User: The target is an HTH araC/xylS-type domain-containing protein from Fulvitalea axinellae, possibly just one domain of it.

Target sequence: MIMRYRIQKYDDFNASGGAEVSNISYEKSRGRLCQYAKTDSSCFFLPENYSTQVVKGEKYMLIGNTEFRLRKGDSLRIPKHTVVFTHIPDQTEGFISLNTPYPAKGDSSSCPARMLDTLITHLFEPLTIPELAEKTFMSTATFKRHFSRNFGIAPKTWIRQTRLRATYFYLRTQQYPVSEVAFRAGFDNLPHFSHSFKQQFHLSPSDLSHID

Starting 65-residue minibinder: MLVKLKYDKEKKELIVKLGDKEFIVKGKTKQEFLEELLKKLQENGANDLNSIEFENVIDILEKID

Backbone model:
């Protein structure tokens, strides 16, 4: 079974969890209700700062290397240019959240978004950094400099960390064997995967319980 | 569908405008206001919650203790 990964921006966020990447201007002060009747697992790229508040039910979010369980009354503010993994478990009375972007002052550049979108789109493909740079219309040297300047880490490191976050979420929300998830994340042996995973999350992949 | 909110701090009431309709939401906490708001929206014909947008909702909710 092939694991699929999609990036969803705020303007495209809706109950079905479907996603499409766009740099569309939107009403920046407007909050939106999001209602889910069924379980959903999605990955989002946030082009703006975001506030999410759970009004009914619960959801799980992996932000950076930290998992948050948000229940009725809980809220969280998430900085822009963050990749967020979100799971809404199957729940009898459904799920409702209020989601509101609040734009950062003075930042309107789309270049960081384009670089991250390219990396996320090709996250599990065996593309080299030069090939990824080409897709953003940059030389390899230019791409590496701009990426490190905007995100504080090298693109290769970002890819590895984000692949590990995806594997965390697949193990947390799906019934895949650890070995299969490790292989899909590009690891050629389990000891290397388990070590890297433990360094990042401070627990072994086998210790991770399933949400559903 | 755009929903406009005003908070009356003296009465501790949320004034809600949905199209031609206007109604009052009461609560003691932010969460109670949101729960009552959702209930009142549905009672007043807002059947598709996913179509609802709120103007300045964070600013309004921050005024509520």
């Amino acid at each position: 079974m092939i694991m699929r990964y999609r990036i969803q921006k705020y303007d495209d966020f809706n109950a079905s969890g479907g996603a499409e990447v766009s740099n569309i201007s939107y009403e920046k002060s407007r909050g939106r209700l999001c209602q889910y009747a069924k379980t959903d697992s999605s990955c989002f790229f946030l082009p703006e700062n975001y506030s999410t508040q759970v009004v009914k039910g619960e959801k799980y979010m992996l932000i950076g290397n930290t998992e948050f369980r948000l229940r009725k009354g809980d809220s969280l503010r998430i900085p822009k240019h963050t990749v967020v993994f979100t799971h809404i478990p199957d729940q009898t009375e459904g799920f409702i959240s209020l989601n509101t972007p609040y734009p950062a002052k003075g930042d309107s550049s789309s270049c960081p978004a384009r670089m991250l979108d390219t990396l996320i789109t090709h996250l599990f493909e065996p593309l080299t950094i030069p090939e990824l740079a080409e897709k953003t219309f940059m030389s390899t040297a230019t791409f590496k400099r701009h990426f490190s300047r905007n995100f504080g880490i090298a693109p290769k490191t970002w890819i590895r960390q984000t692949r590990l976050r995806a594997t965390y979420f697949y193990l947390r929300t799906q019934q895949y064997p650890v070995s299969e998830v490790a292989f899909r994340a590009g690891f050629d042996n389990l000891p290397h995967f388990s070590h890297s995973f433990k360094q990042q999350f401070h627990l072994s992949p086998s210790d991770l319980s399933h949400i559903d | 569908m755009l929903v406009k909110l005003k908070y009356d701090k003296e009465k501790k009431e949320l004034i809600v405008k949905l199209g031609d309709k206007e109604f009052i939401v009461k609560g003691k906490t932010k969460q109670e206001f949101l729960e009552e708001l959702l209930k009142k929206l549905q009672e007043n014909g807002a059947n598709d919650l996913n179509s609802i947008e709120f103007e300045n909702v964070i600013d309004i909710l921050e005024k509520i203790d």

How does the binder sit?

Reply: Its fourth strand pairs with the target's backbone at G31. Binder L34, L38, L49, I52 and F54 cover a hydrophobic patch formed by target L33, V55, I96 and L98. Binder E35, E53 and E62 form salt bridges with target K72, R30/R32 and R77, respectively. All structures and outcomes here come from prediction, with no binding measured.

User: Taking the best design so far as the reference, what do Q31S and I52V together do to binding?

Reply: They weaken predicted binding. In the first helix, Q31 hydrogen-bonds to the backbone of target V55 and G73, whereas serine only grazes K72 and G73. Strand residue 52 still meets target L33 as valine. Lost reach at 31 may matter, but neither substitution is isolated.

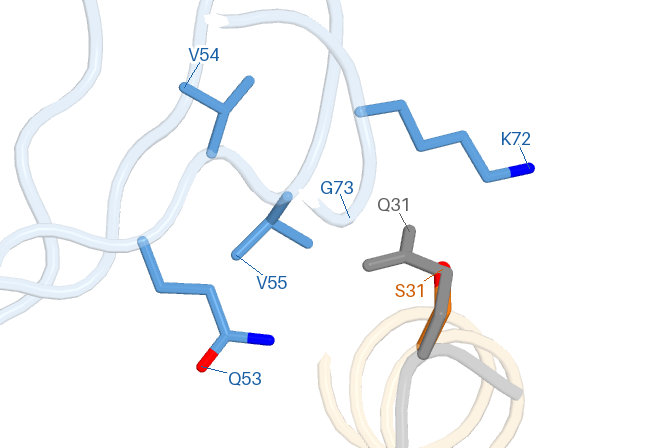
Q31S beside target V55, K72 and G73, with the old side chain gray, the new one orange and target residues blue. These views use one predicted model apiece and draw its polar contacts as dashes; the discussion ignores those that don't recur across predictions.

User: Is binding preserved in the Q31F mutant?

Reply: No, predicted binding falls sharply, and the mutant has no reliable pose. Phenylalanine cannot make glutamine's hydrogen bonds, and its rigid ring may be too bulky beside target K72 and G73.

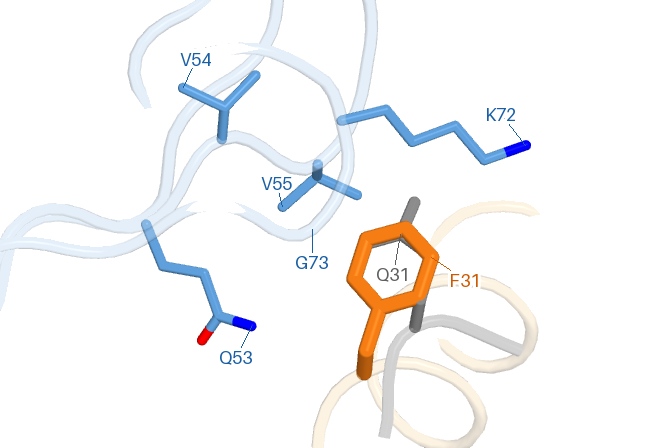
Q31F near target V55, K72 and G73.

User: Claim: L49S and the reference bind about equally. True or false?

Reply: False; the mutant is predicted to bind far worse, with its placement uncertain. Loop residue L49 rests against target L33 and Q35, and a small polar serine probably leaves that surface uncovered.

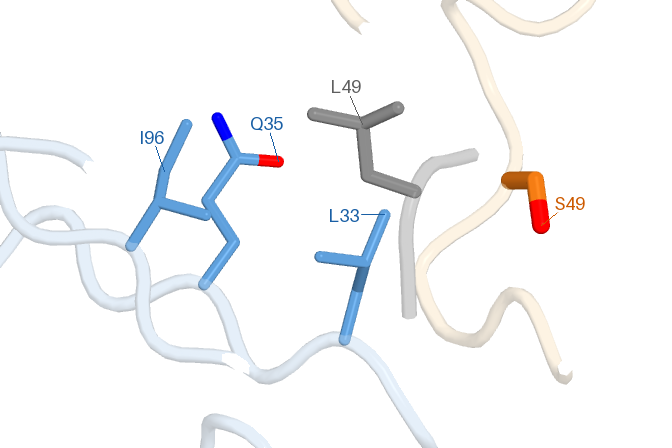
L49S overlaid on the reference pose, with target L33, Q35 and I96.

User: What do L34N and N50S do?

Reply: They greatly weaken predicted binding, leaving no trustworthy pose. In the reference, helix residue L34 lies against target Q53 and V55, while loop residue N50 hydrogen-bonds to the backbone of target Q35. Either the lost hydrophobic surface or the shorter polar side chain could be responsible.

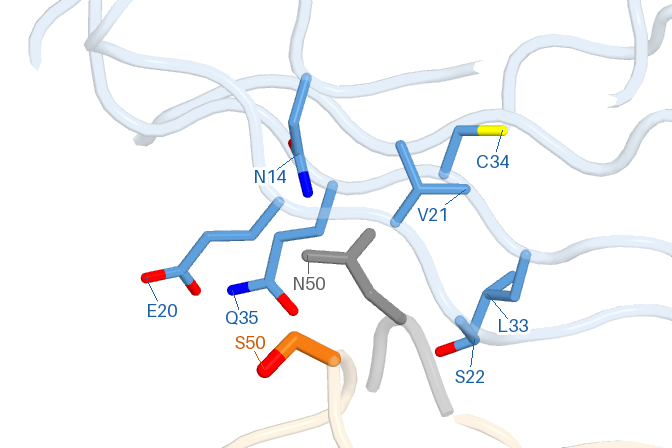
N50S near target L33, C34 and Q35.

User: Does binding survive L49R with E53K?

Reply: No, it is predicted to drop steeply, and no dependable pose emerges. Arginine puts a charge where leucine covers target L33, and lysine reverses the charge that pairs with target R30 and R32. Both are plausible causes.

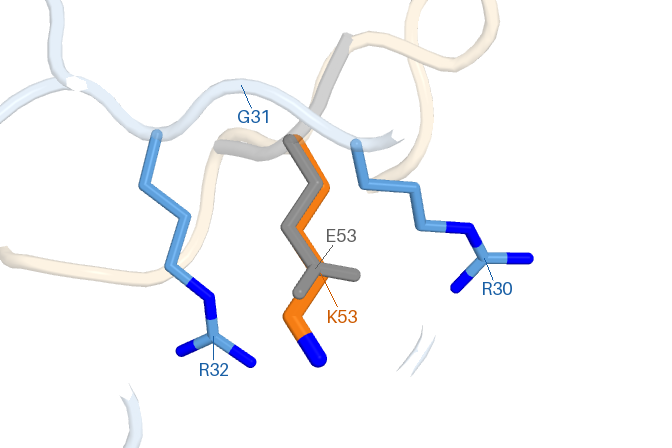
E53K overlaid on the reference pose, with target R30, G31 and R32.

User: True or false: L38V with N56G binds about as well as the reference?

Reply: False; it is predicted to bind better and becomes the reference. In the first helix, V38 keeps target L33 and I96 but leaves V55. Loop residue 56 goes from a backbone hydrogen bond with target S29 to a faint touch. Meanwhile binder L34 gains target L98, L49 gains I96, and F54 gains G31. The binder may settle more snugly, though neither substitution can take sole credit.

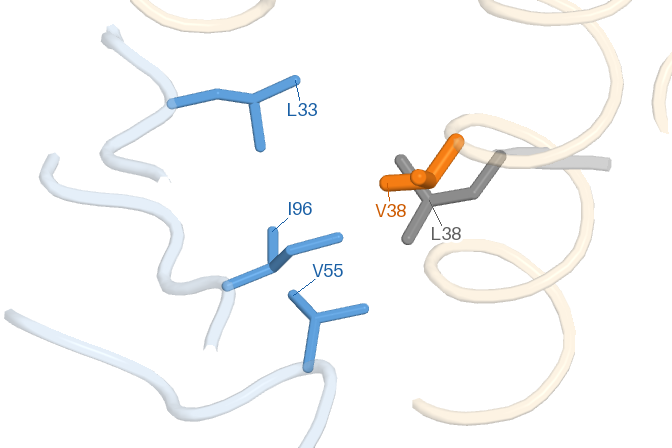
L38V against target L33, V55 and I96.

User: What does I58Y do?

Reply: It strengthens predicted binding and is carried forward. In the second helix, isoleucine touches target S29, T100 and P101. Tyrosine lies against T100 and Y102 and hydrogen-bonds to R77. A ring with a polar tip seems to suit this site, even though binder F54 loses its packing against target G31.

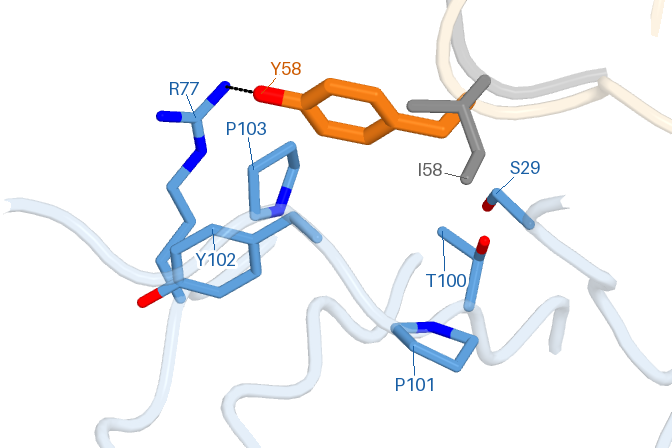
I58Y among target R77, T100, P101 and Y102.

User: Is binding preserved with V38F?

Reply: No, predicted binding is much reduced. Phenylalanine keeps target I96 but loses L33. Binder L49 also loses target I96, and I52 loses L33, despite added contacts from F54 and V57. The ring probably props the hydrophobic surfaces apart.

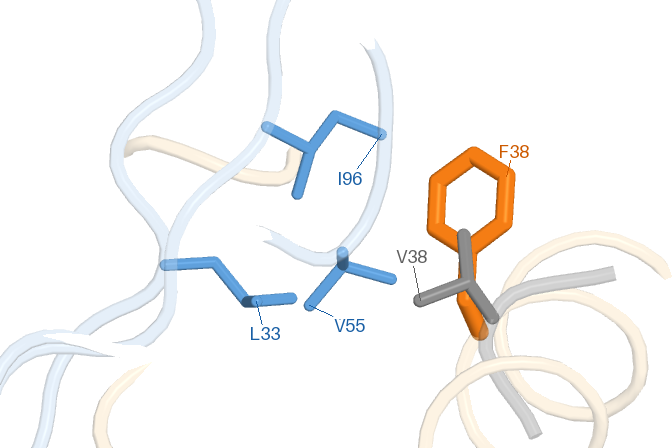
V38F beside target L33, V55 and I96.

User: Claim: Q31I and the reference bind about equally. True or false?

Reply: False; Q31I is predicted to bind better and is the new reference. It gives up glutamine's hydrogen bonds, by now to target Q53 and the V55 backbone, and nestles against K72 and G73. Binder V57 also gains target T100. Alongside serine and phenylalanine, this suggests that a medium-sized fit matters more here than hydrogen bonding.

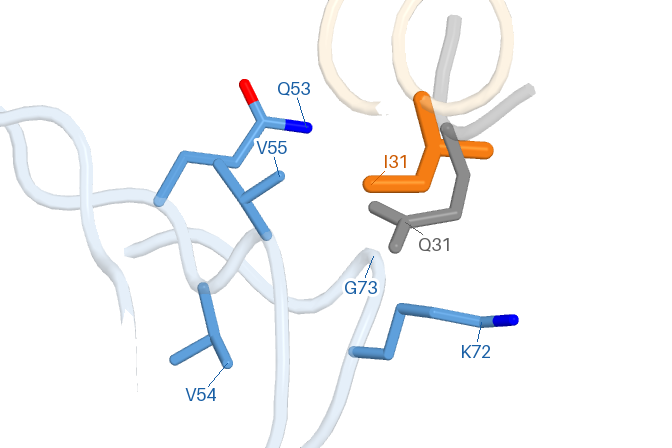
Q31I near target Q53, V55, K72 and G73.

User: What do L49I and E55R do?

Reply: They weaken predicted binding severely. I49 retains target L33 and Q35 but loses I96. On the fourth strand, E55 lies against target K28, while arginine brings positive charge close to target R30. This mutant cannot separate the two effects.

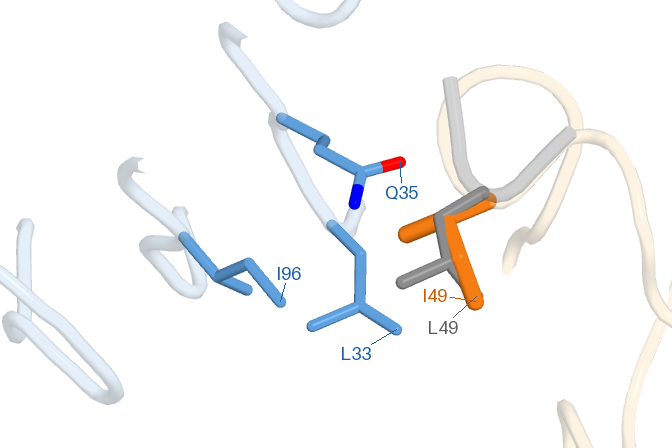
L49I beside target L33, Q35 and I96.

User: Is binding preserved with E55R alone?

Reply: Yes, essentially preserved in the prediction, and the reference stays. Arginine touches target E27 and K28, and its closeness to R30 appears tolerated. That points to L49I, alone or in combination, as the previous mutant's problem: leucine's shape seems to matter.

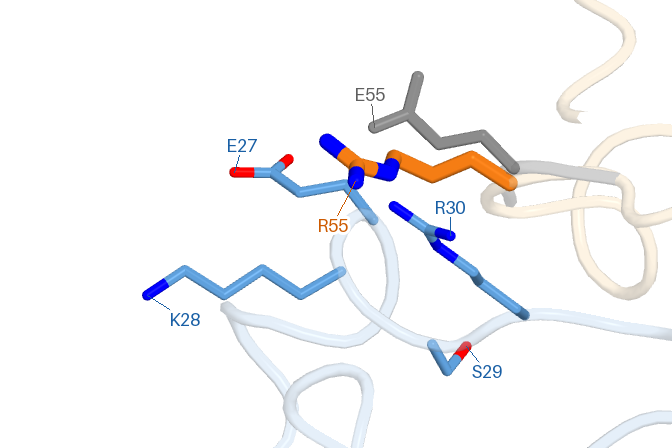
E55R near target E27, K28 and R30.

User: True or false: F54M with E55Q matches the reference?

Reply: False; predicted binding is weaker. M54 keeps the backbone pairing with target G31 and still meets L33 and L98, while Q55 stays against K28. Binder N50 even adds a backbone hydrogen bond to target R32. The contacts do not explain the decline.

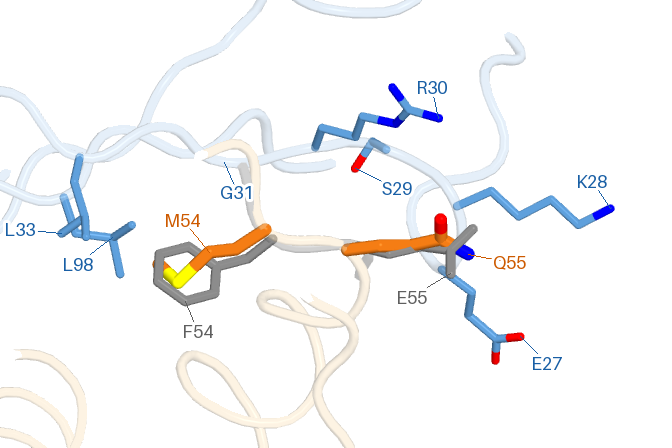
F54M and E55Q with target K28, G31, L33 and L98.

User: What do Q42G and E53D do?

Reply: They weaken predicted binding considerably. Q42 only brushes target Q35, and glycine has no lasting contact. The shorter D53 keeps the salt bridge to target R32 but loses the one to R30, and binder I52 leaves target L33. Reduced reach may be the cause, though glycine could also destabilize the first helix.

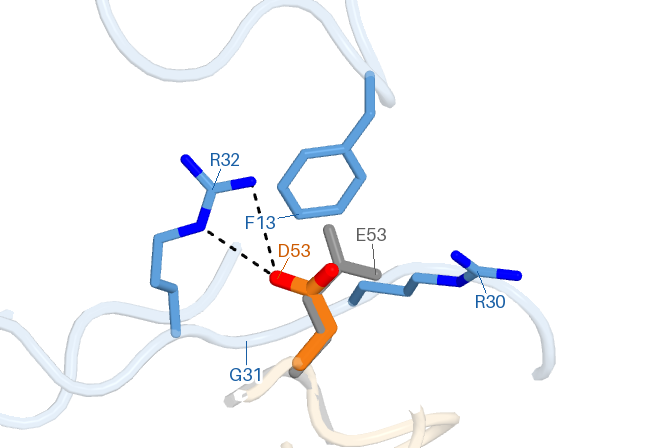
E53D beside target R30 and R32.

User: Is binding preserved with L49S and D59S?

Reply: No, it is predicted to be far weaker, with no convincing pose. L49 normally covers target L33, Q35 and I96, whereas D59 in the second helix merely skims Y26 and E27. Since L49S alone was damaging earlier, it is the likelier cause.

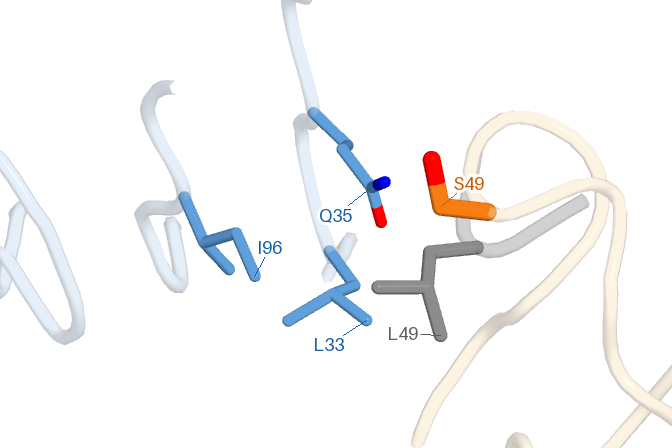
L49S near target L33, Q35 and I96.

User: Claim: F54W with Y58F binds about as well as the reference. True or false?

Reply: False; it is predicted to bind much worse. W54 touches target G31 and L33 but loses L98 and the backbone pairing. F58 keeps target T100 and Y102 but has no hydroxyl for R77. Binder I52 and V57 lose contacts too. Crowding at 54 and the missing hydrogen bond could both contribute.

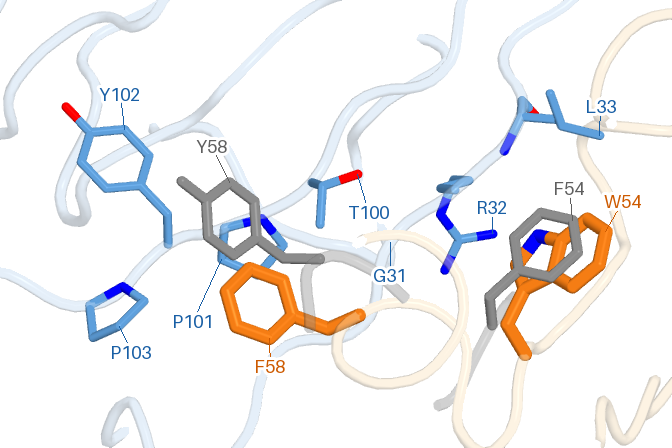
F54W and Y58F with target G31, L33, T100 and Y102.

User: What does Y58L do?

Reply: It weakens predicted binding. Leucine keeps target S51, T100 and Y102 and adds Y26, but loses P103 and the R77 hydrogen bond. Like isoleucine, it apparently cannot match tyrosine's reach and polar tip.

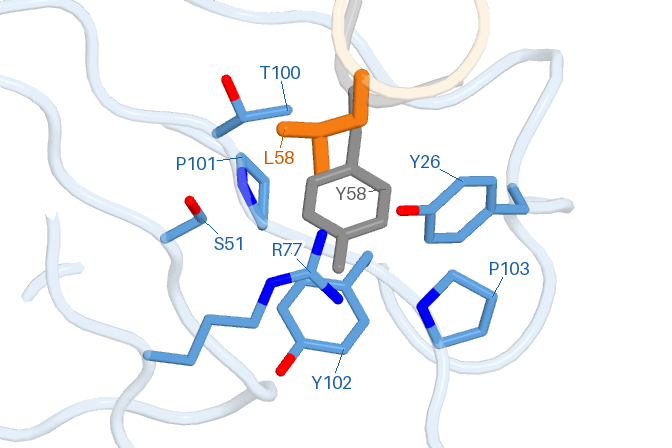
Y58L among target Y26, S51, R77, T100 and Y102.

User: Does binding hold up with F54R?

Reply: No, predicted binding falls a long way, and the pose is unresolved. Arginine replaces the ring covering target L33 and L98, and burying a charge there is probably costly.

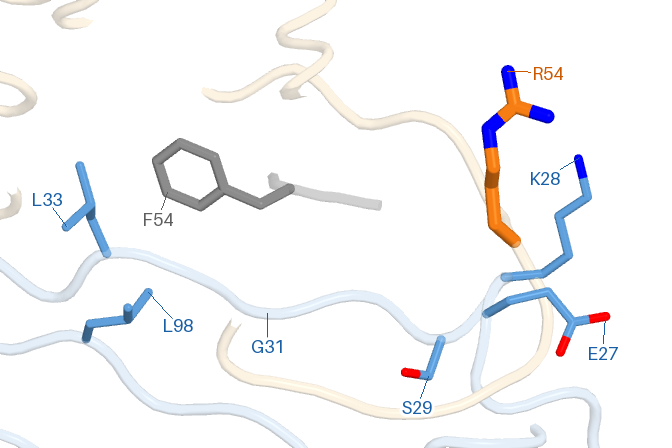
F54R overlaid on the reference pose, with target G31, L33 and L98.

User: True or false: N50Y and the reference bind about equally?

Reply: False; the mutant is predicted to bind far worse. Y50 keeps the hydrogen bond to the target's Q35 backbone and adds contacts with C34 and R32, yet binder I52 loses target L33. The bulky ring may shift the neighboring strand, although the contacts explain so large a drop only weakly.

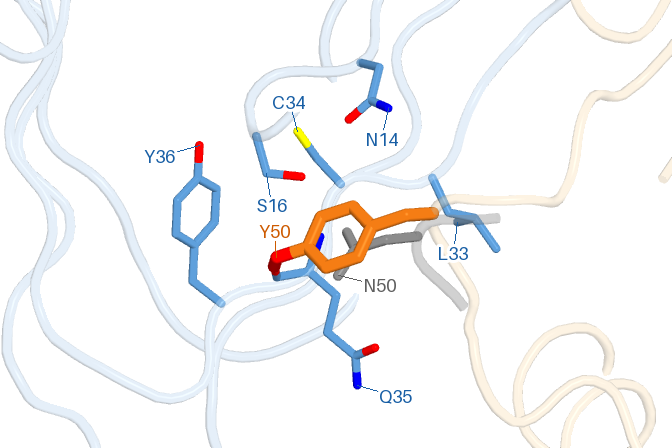
N50Y near target L33, C34 and Q35.

User: Which design is best overall?

Reply: The one carrying Q31I, L38V, N56G and I58Y. It is predicted to bind far better than the start, with a confidently modelled interface.

Final sequence: MLVKLKYDKEKKELIVKLGDKEFIVKGKTKIEFLEELVKKLQENGANDLNSIEFEGVYDILEKID

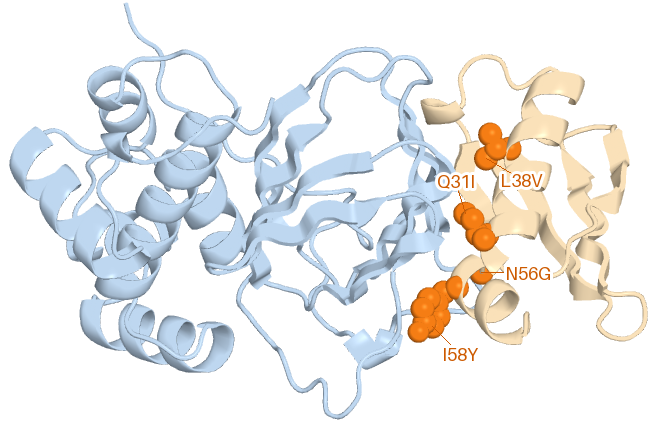
The final complex, with the target pale blue, the binder pale orange and side chains that differ from the start as orange spheres.

User: What does this target want from a binder?

Reply: The predictions favor close hydrophobic coverage of target L33, V55, I96 and L98, supplied by binder L34, a compact V38, L49, I52 and F54. They also favor backbone pairing with target G31 and S29, the latter made by G56 in the final model.

Around that core, they prefer isoleucine at binder 31 against target K72 and G73, tyrosine at 58 reaching target R77, and asparagine at 50 beside target Q35. Glutamate at 53 spans target R30 and R32, though its role is never isolated. Binder E35 and E62 retain their salt bridges but go untested, and position 55 tolerates a charge reversal.

The predictions argue against bulky rings at binder 31, 38 and 50, replacing L49, and putting a charge at 54. Extra contacts are no guarantee, and every mutant noted to pull binder I52 off target L33 is predicted to bind much worse.